Interviewer: The target is methylated-DNA--protein-cysteine methyltransferase from Balneolaceae.

Target sequence: MTYQSYLETPIGYLRILSNGDGITEIKFQDTDGPEDPDIHTESARTQLREYFEGTRNKFDLVIQQDGTNFEHQVWNELTTIPFGSTTTYGTIAKKIGDTNFSQAVGNANGKNPIAVVIPCHRVIGSDNKLVGYAGGLQRKEWLLKHEGALLL

Starting minibinder: MRRLSPEERRRIVRRVRREYFADLSRVVQILTRRIHEARRRGIGSPETLRRAERILIRIMRLMERLMERIVRREAERVIRRRQ

Here is the predicted structure of the unmutated complex.
């Protein structure tokens, strides 16, 4: 079963999906869609609304995303990056076991199914460039400015 | 000067949430966890759990609307005190 809620944000809509056991996907898109919420999607919508209002910095949600062991390692490490901070792909790769994994970390970061809540937007290049983001670099920049992590 | 800065509005939102909604928010969190655990453990019928879930969602949306109304009222009071 797939349940869904939408949240309008300053940078588009977030589509929030649940399988009934937890959140499986949060993705940016330009339009809303049909709603069929469950308690997981509504909890996420509420917490994300508070994040965009500037009154929430951390999430307390049940997450049920699929991925490889390596992808889970990357995504788990992403959750340690504080609101308002950034790190690099190389730093994440080193923490997981080898700095040579930076490209693989970037790939896993881009496959993050849970936008904002798993903060893949907080990972940048070693030269402070915004290298990629599934929701687009304009959204990545907005999120970082919103958090006070960039003074662009 | 009839507008609040974003920081001023956030301060009002935090105060309203703390003063009017802290207990209700905690109850909602508990009920959310209980519905999740009941579904995971197979306790109760799927239809009964779904009905309970829809009721809780309606309560959450009502709380949101009430909070927005109270925040608006408090924001207007702050603006009036500046006059």
């Amino acid at each position: 079963m797939t349940y869904q809620s939408y949240l309008e944000t300053p940078i588009g809509y977030l589509r929030i999906l649940s399988n009934g056991d937890g959140i499986t996907e949060i993705k940016f898109q330009d339009t809303d869609g049909p709603e069929d919420p469950d308690i997981h999607t509504e909890s996420a919508r509420t917490q994300l609304r508070e994040y965009f209002e500037g009154t929430r910095n951390k999430f307390d949600l049940v997450i049920q995303q699929d991925g490889t062991n390596f992808e889970h390692q990357v995504w788990n490490e992403l959750t340690t990056i504080p609101f308002g901070s950034t790190t690099t792909y190389g730093t994440i790769a080193k923490k997981i076991g080898d700095t040579n994994f930076s490209q693989a970390v970037g790939n896993a970061n881009g496959k993050n199914p849970i936008a904002v809540v798993i903060p893949c937007h907080r990972v940048i290049g070693s030269d402070n460039k915004l290298v990629g983001y599934a929701g687009g670099l304009q959204r990545k920049e907005w999120l970082l400015k919103h958090e006070g992590a960039l003074l662009l | 000067m009839r507008r609040l800065s974003p920081e001023e509005r956030r301060r009002i939102v935090r105060r309203v949430r703390r003063e009017y909604f802290a207990d209700l928010s905690r109850v909602v969190q508990i009920l959310t966890r209980r519905i999740h655990e009941a579904r995971r453990r197979g306790i109760g019928s799927p239809e009964t759990l779904r009905r309970a879930e829809r009721i809780l969602i309606r309560i959450m949306r009502l709380m949101e609307r009430l909070m927005e109304r109270i925040v608006r009222r408090e924001a207007e009071r702050v603006i009036r005190r500046r006059q």

Designer: All structures and binding outcomes here are computed predictions, so experiments might show something different.

Interviewer: Take binder mutations R10T, I57L and E64S. R10 touches target E53, G54 and T55, I57 rests on target P37, D38, I39 and E42, and E64 pairs with target R45 and R49. Affinity-enhancing, affinity-reducing or affinity-neutral?

Designer: Predicted to be strongly affinity-reducing against the start, our reference. T10 hydrogen-bonds to the target's E53 backbone, but L57 loses target P37 and I39, and S64 loses both salt bridges. Poorer fit and lost charge may both contribute.

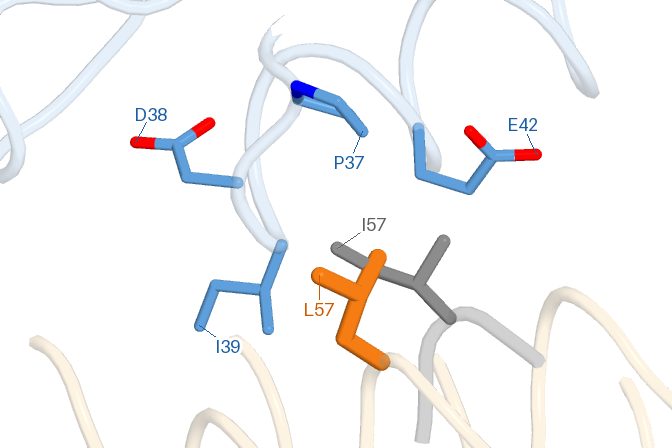
I57L beside target P37, D38, I39 and E42, with the old side chain gray, the new orange and target residues blue. Only one of the repeated predictions is pictured each time, with dashes for its possible hydrogen bonds; the text counts only contacts that most of the models share.

Interviewer: I'm thinking about L56F, M60E and E64R. L56 touches target I39, M60 target E42, and E64 target R45 and R49. Worth it?

Designer: Probably not; binding is predicted to fall sharply, and the binder has no reliable placement. Repulsion is plausible, since glutamate would face glutamate and arginine would face arginines.

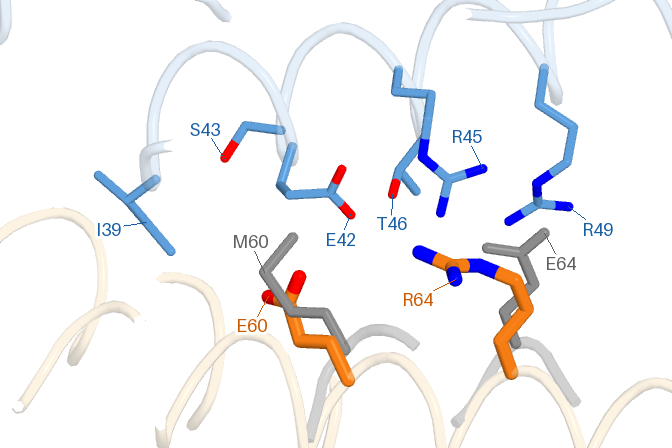
E64R and M60E, overlaid on the earlier pose near target E42, R45 and R49.

Interviewer: Rate R39W, E53D, I57Q and R61Q. R39 grazes target G20 and D21, binder E53 and I57 both touch target D38 and I39, and R61 pairs with target E35 and E42. Helps, hurts or neutral?

Designer: Hurts badly, by prediction. No dependable pose emerges, though losing a hydrophobic side chain and a complementary charge could explain it.

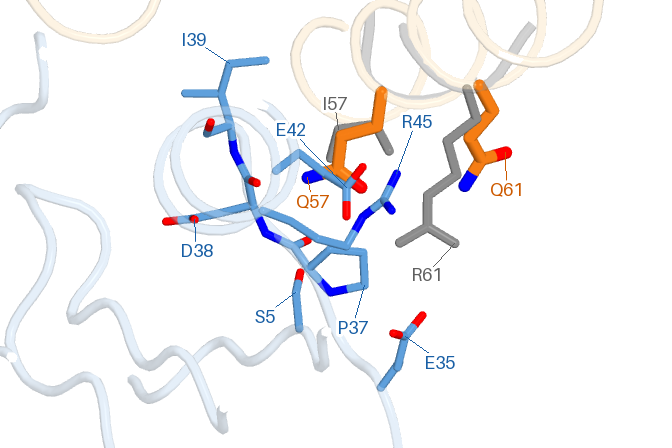
I57Q and R61Q, overlaid on the earlier pose near target E35, I39 and E42.

Interviewer: Would R14H, R50M and M67D make the binder better? R14 contacts target G54 and T55, R50 contacts target Y3, D36 and P37, and M67 brushes target R49.

Designer: Probably not; it looks worse in the prediction. D67 gains a salt bridge to target R49, but H14 only grazes target T55 and M50 has no lasting contact. The losses apparently outweigh the gain.

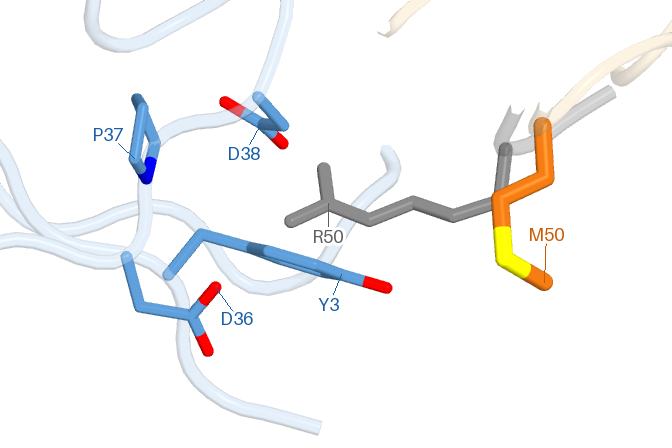
R50M near target Y3, D36, P37 and D38.

Interviewer: Label P6R, V13I and R14L: beneficial, detrimental or neutral? P6 has no regular partner, V13 and R14 touch target T55, and R14 hydrogen-bonds to the target's G54 backbone.

Designer: Beneficial, as predicted, and this becomes the reference. R6 hydrogen-bonds to target H146, I13 covers target E53 and T55, and L14 keeps the T55 contact. Binder R10 takes over the backbone bond. Hydrophobic packing around the threonine's methyl group may help, as may the added hydrogen bond.

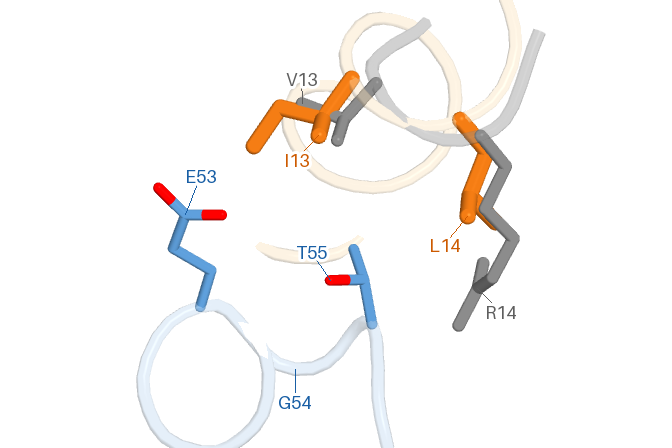
V13I and R14L beside target E53, G54 and T55.

Interviewer: How would you categorise R33Y, R40Q, E53S and E68D? Only binder E53 has steady contacts, touching target I39 and the like-charged D38.

Designer: Affinity-enhancing in the prediction, so these mutations join the reference. Y33 hydrogen-bonds to target D60 and lies against V62, Q40 bonds to target D21, and D68 pairs with target R49. S53 merely brushes target I39. New contacts and reduced repulsion seem to outweigh binder R50 losing its partners.

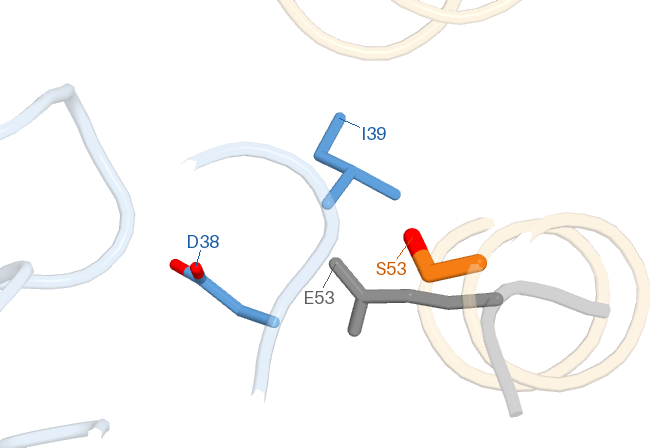
E53S beside target D38 and I39.

Interviewer: Are R6Y, R10Q and I57W worth it? R6 bonds to target H146, R10 to target G54, and I57 sits on target P37, D38, I39 and E42.

Designer: Probably not; a large fall in binding is predicted, with no trustworthy pose. Tryptophan may be too bulky at 57, although this trial doesn't isolate it.

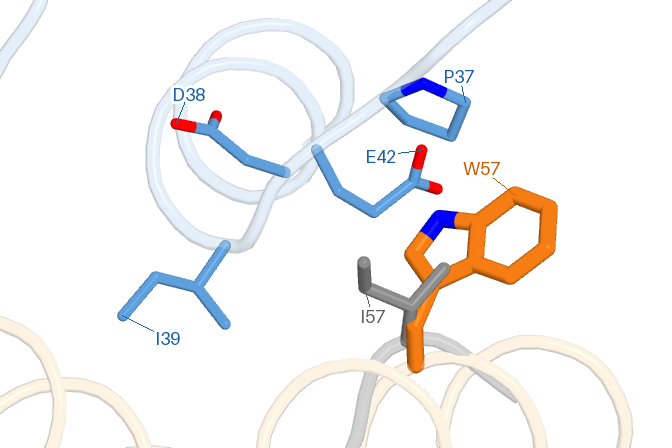
I57W, overlaid on the earlier pose near target P37, D38, I39 and E42.

Interviewer: Do Y33F, H36L, S53W and I57T help or hurt? Y33 contacts target D60 and V62, H36 contacts target H40 and V62, and S53 and I57 meet the patch around target I39.

Designer: They are predicted to hurt greatly, and the binder shifts. L36 and W53 reach target I39, F33 disengages, and T57 keeps only target E42. The large tryptophan may displace the binder, while phenylalanine lacks tyrosine's hydrogen-bonding hydroxyl.

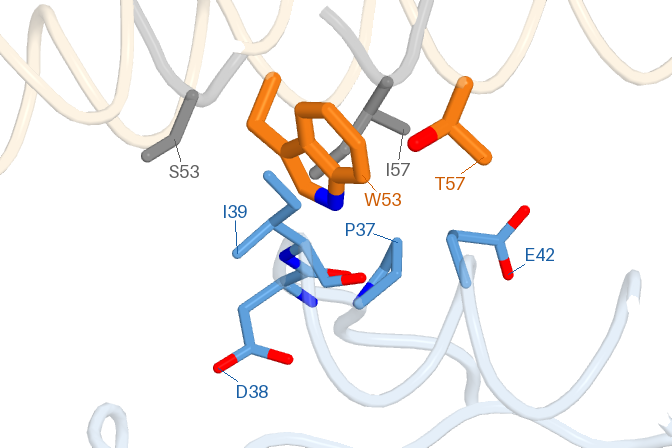
I57T and S53W beside target P37, D38, I39 and E42.

Interviewer: Would R6Y, R39K and R61K improve things? R6 bonds to target H146, R39 to target G20 and D21, and R61 to target E35 and E42.

Designer: Probably not; predicted binding looks unchanged, so the reference stays. Y6 rests on target E53, K39 keeps both partners, and K61 keeps the salt bridge to target E42. Retaining positive charge seems sufficient here.

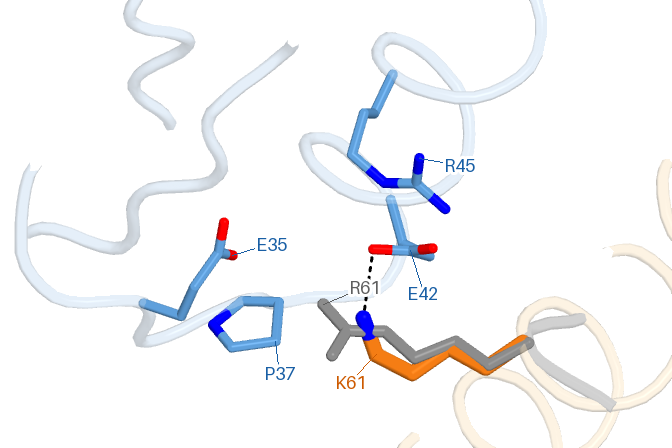
R61K near target E35, E42 and R45.

Interviewer: Choose a label for S53M, L56W, I57R and R61K. S53 and L56 skim target I39, I57 covers that patch, and R61 pairs with target E35 and E42.

Designer: Severely detrimental, by prediction, with no credible placement. R61K is tolerated in the previous trial, so crowding around target I39 by the other mutations is the likelier cause.

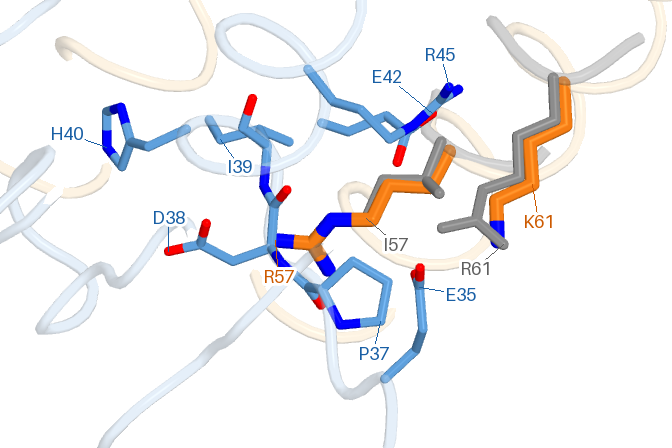
I57R and R61K, overlaid on the earlier pose near target D38, I39 and E42.

Interviewer: Categorise Q40R, M60T and D68S. Q40 bonds to target D21, M60 touches target E42, and D68 pairs with target R49.

Designer: Affinity-reducing, as modelled. T60 still touches target E42, but R40 and S68 lose their partners, and binder Q29 and Y33 stop hydrogen-bonding to target D60. The thinner polar network may be responsible.

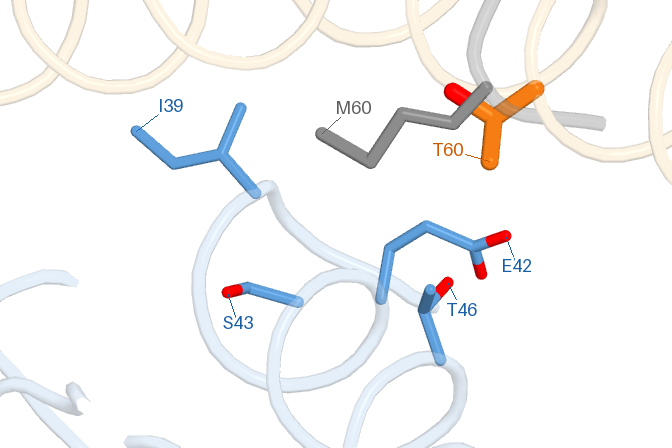
M60T near target I39, E42, S43 and T46.

Interviewer: What about S5T, T32F and Y33R? Binder S5 has no steady contact, T32 touches target I39, and Y33 meets target D60 and V62. Worth it?

Designer: Probably not; binding is expected to drop steeply. F32 reaches target I39 and S43, and R33 forms a salt bridge with target D60 but loses the ring's packing. That loss, or extra bulk at 32, may outweigh the new contacts.

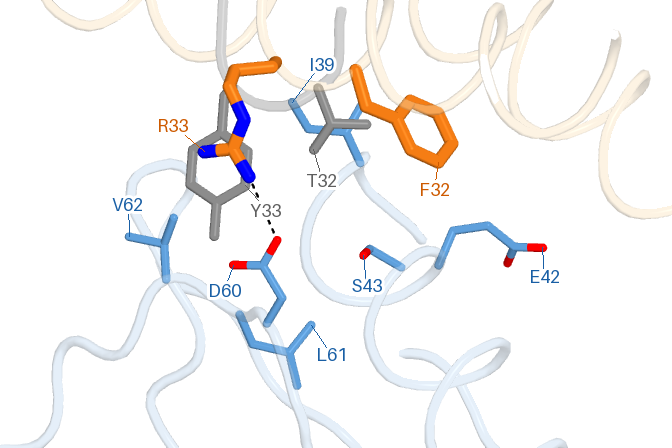
Y33R and T32F near target I39, S43, D60 and V62.

Interviewer: Rate L14I, L56F and R61Q. L14 touches target T55, L56 grazes target I39, and R61 pairs with target E35 and E42.

Designer: They hurt predicted binding substantially. I14 and F56 keep similar contacts, while Q61 offers target E42 only a hydrogen bond, and binder R39 loses its salt bridge to target D21. Weaker charge pairing is a likely contributor.

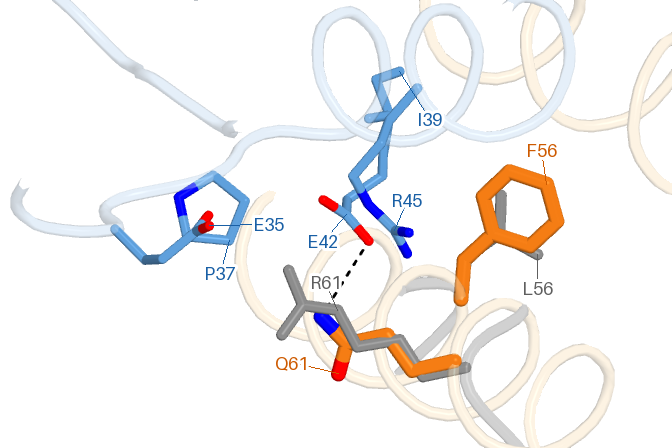
R61Q and L56F near target E35, I39 and E42.

Interviewer: Would T32V, M63K and M67V make the binder better? T32 rests on target I39, and neither methionine has a stable contact.

Designer: Probably, yes; predicted binding improves, making this the reference. V32 lightly touches target I39 and S43, K63 grazes target T46 and E50, and V67 has no partner. Binder Q29 gains a bond to target Q47 and M60 reaches target S43, but other hydrogen bonds disappear. The contacts don't clearly explain the gain.

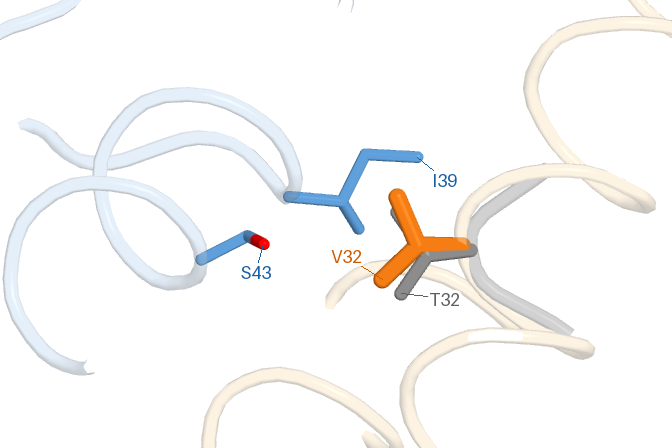
T32V beside target I39 and S43.

Interviewer: Are Q29E, R61H and E64A beneficial, detrimental or neutral? Q29 bonds to target Q47 and D60, R61 pairs with target E35 and E42, and E64 contacts target T46 and R49.

Designer: Highly detrimental in the prediction. E29 pairs with target R56 but sits near the negative D60, H61 only hydrogen-bonds to target E42, and A64 scarcely reaches target R49. Lost salt bridges and added repulsion probably contribute.

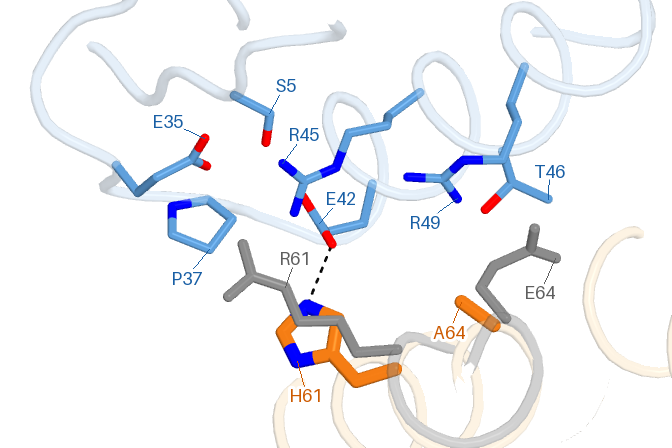
R61H and E64A near target E35, E42, T46 and R49.

Interviewer: Which category fits R2L, I12V, E37D and L62A? None of these binder positions consistently touches the target.

Designer: Affinity-neutral, as computed, and the reference stays. The replacements make no lasting contacts either, which probably explains it.

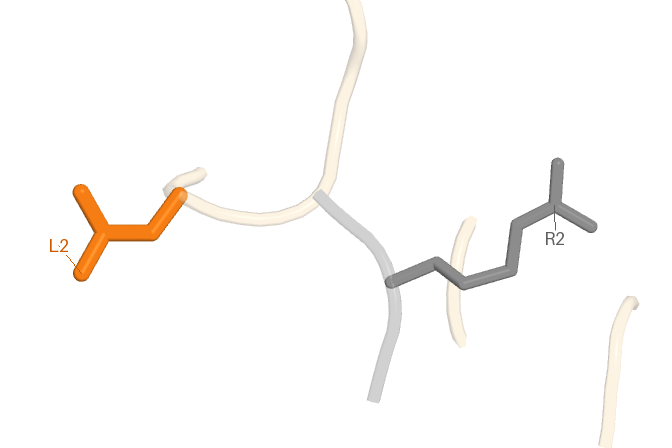
R2L, with the old binder overlaid on the new pose and no target residue close enough to draw.

Interviewer: Is a trial of R39N, S53L and R61T worthwhile? R39 holds target G20 and D21, S53 brushes target I39, and R61 pairs with target E35 and E42.

Designer: Probably not; predicted binding falls heavily and the pose is uncertain. Removing positive charges that face target carboxylates is a plausible cause, as is added bulk at 53.

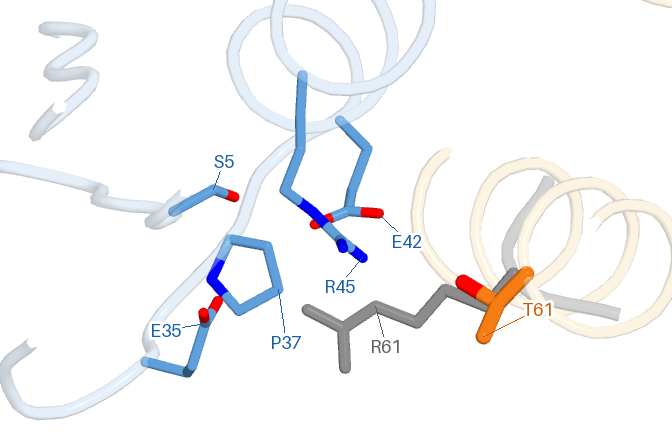
R61T, overlaid on the earlier pose near target E35, E42 and R45.

Interviewer: Rate V32I, Q40R and I57V. V32 skims target I39 and S43, Q40 bonds to target D21, and I57 covers target P37, D38, I39 and E42.

Designer: Neutral for predicted binding, so the reference stands. I32 settles against target I39, R40 loses its bond, and V57 keeps all of isoleucine's partners. Valine is likewise hydrophobic and beta-branched, which may preserve the fit.

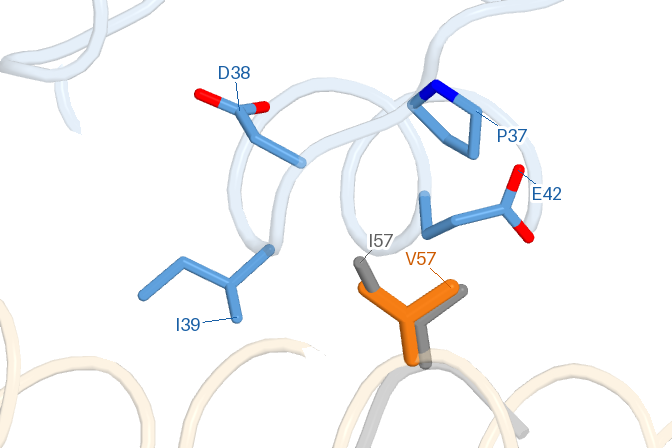
I57V beside target P37, D38, I39 and E42.

Interviewer: Would Q29W, M60I, R61H and E64D be better? On the target, Q47 and D60 bond to binder Q29; I39, E42 and S43 meet M60; E35 and E42 pair with R61; and T46 and R49 meet E64.

Designer: Probably not; the prediction looks worse. W29 lies on target D60, L61 and V62, apparently displacing binder Y33. I60 moves to target T46, and D64 keeps target R49, but H61 makes no salt bridge. The losses at 33 and 61 may both matter.

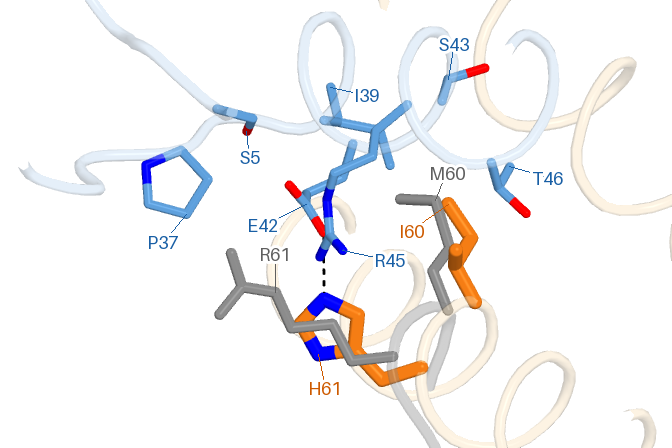
R61H and M60I near target I39, E42, S43 and T46.

Interviewer: Which design is best overall?

Designer: The one carrying P6R, V13I, R14L, T32V, R33Y, R40Q, E53S, M63K, M67V and E68D. It is predicted to bind far better than the start, with a confidently modelled interface.

Final sequence: MRRLSREERRRIILRVRREYFADLSRVVQILVYRIHEARQRGIGSPETLRRASRILIRIMRLKERLVDRIVRREAERVIRRRQ

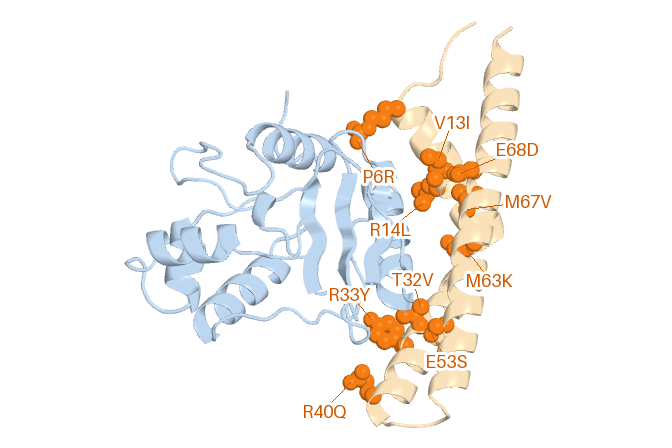
The final complex, with the target pale blue, the binder pale orange and side chains that differ from the start as orange spheres.

Interviewer: What does this target want from a binder?

Designer: The mutations come in groups, so individual preferences are inferences. On the binder's second helix, the predictions favor isoleucine or valine at 57 against target P37, D38, I39 and E42, with methionine alongside at 60. They also favor matched charges: arginine or lysine at 61 for target E42, and acidic residues at 64 and 68 for target R49.

On the first helix, they favor hydrophobic residues at 13 and 14 around target T55, tyrosine at 33 for target D60 and V62, and a positive residue at 39 for target D21. Binder R17, Q29 and H36 add support at target E50, Q47 and H40, respectively.

The predictions argue against large hydrophobic residues at binder position 53, aromatics at 56, bulky or polar replacements at 57, and removing the charge at 39, 61 or 64. Even a new salt bridge or added aromatic packing can accompany weaker predicted binding when established contacts are lost.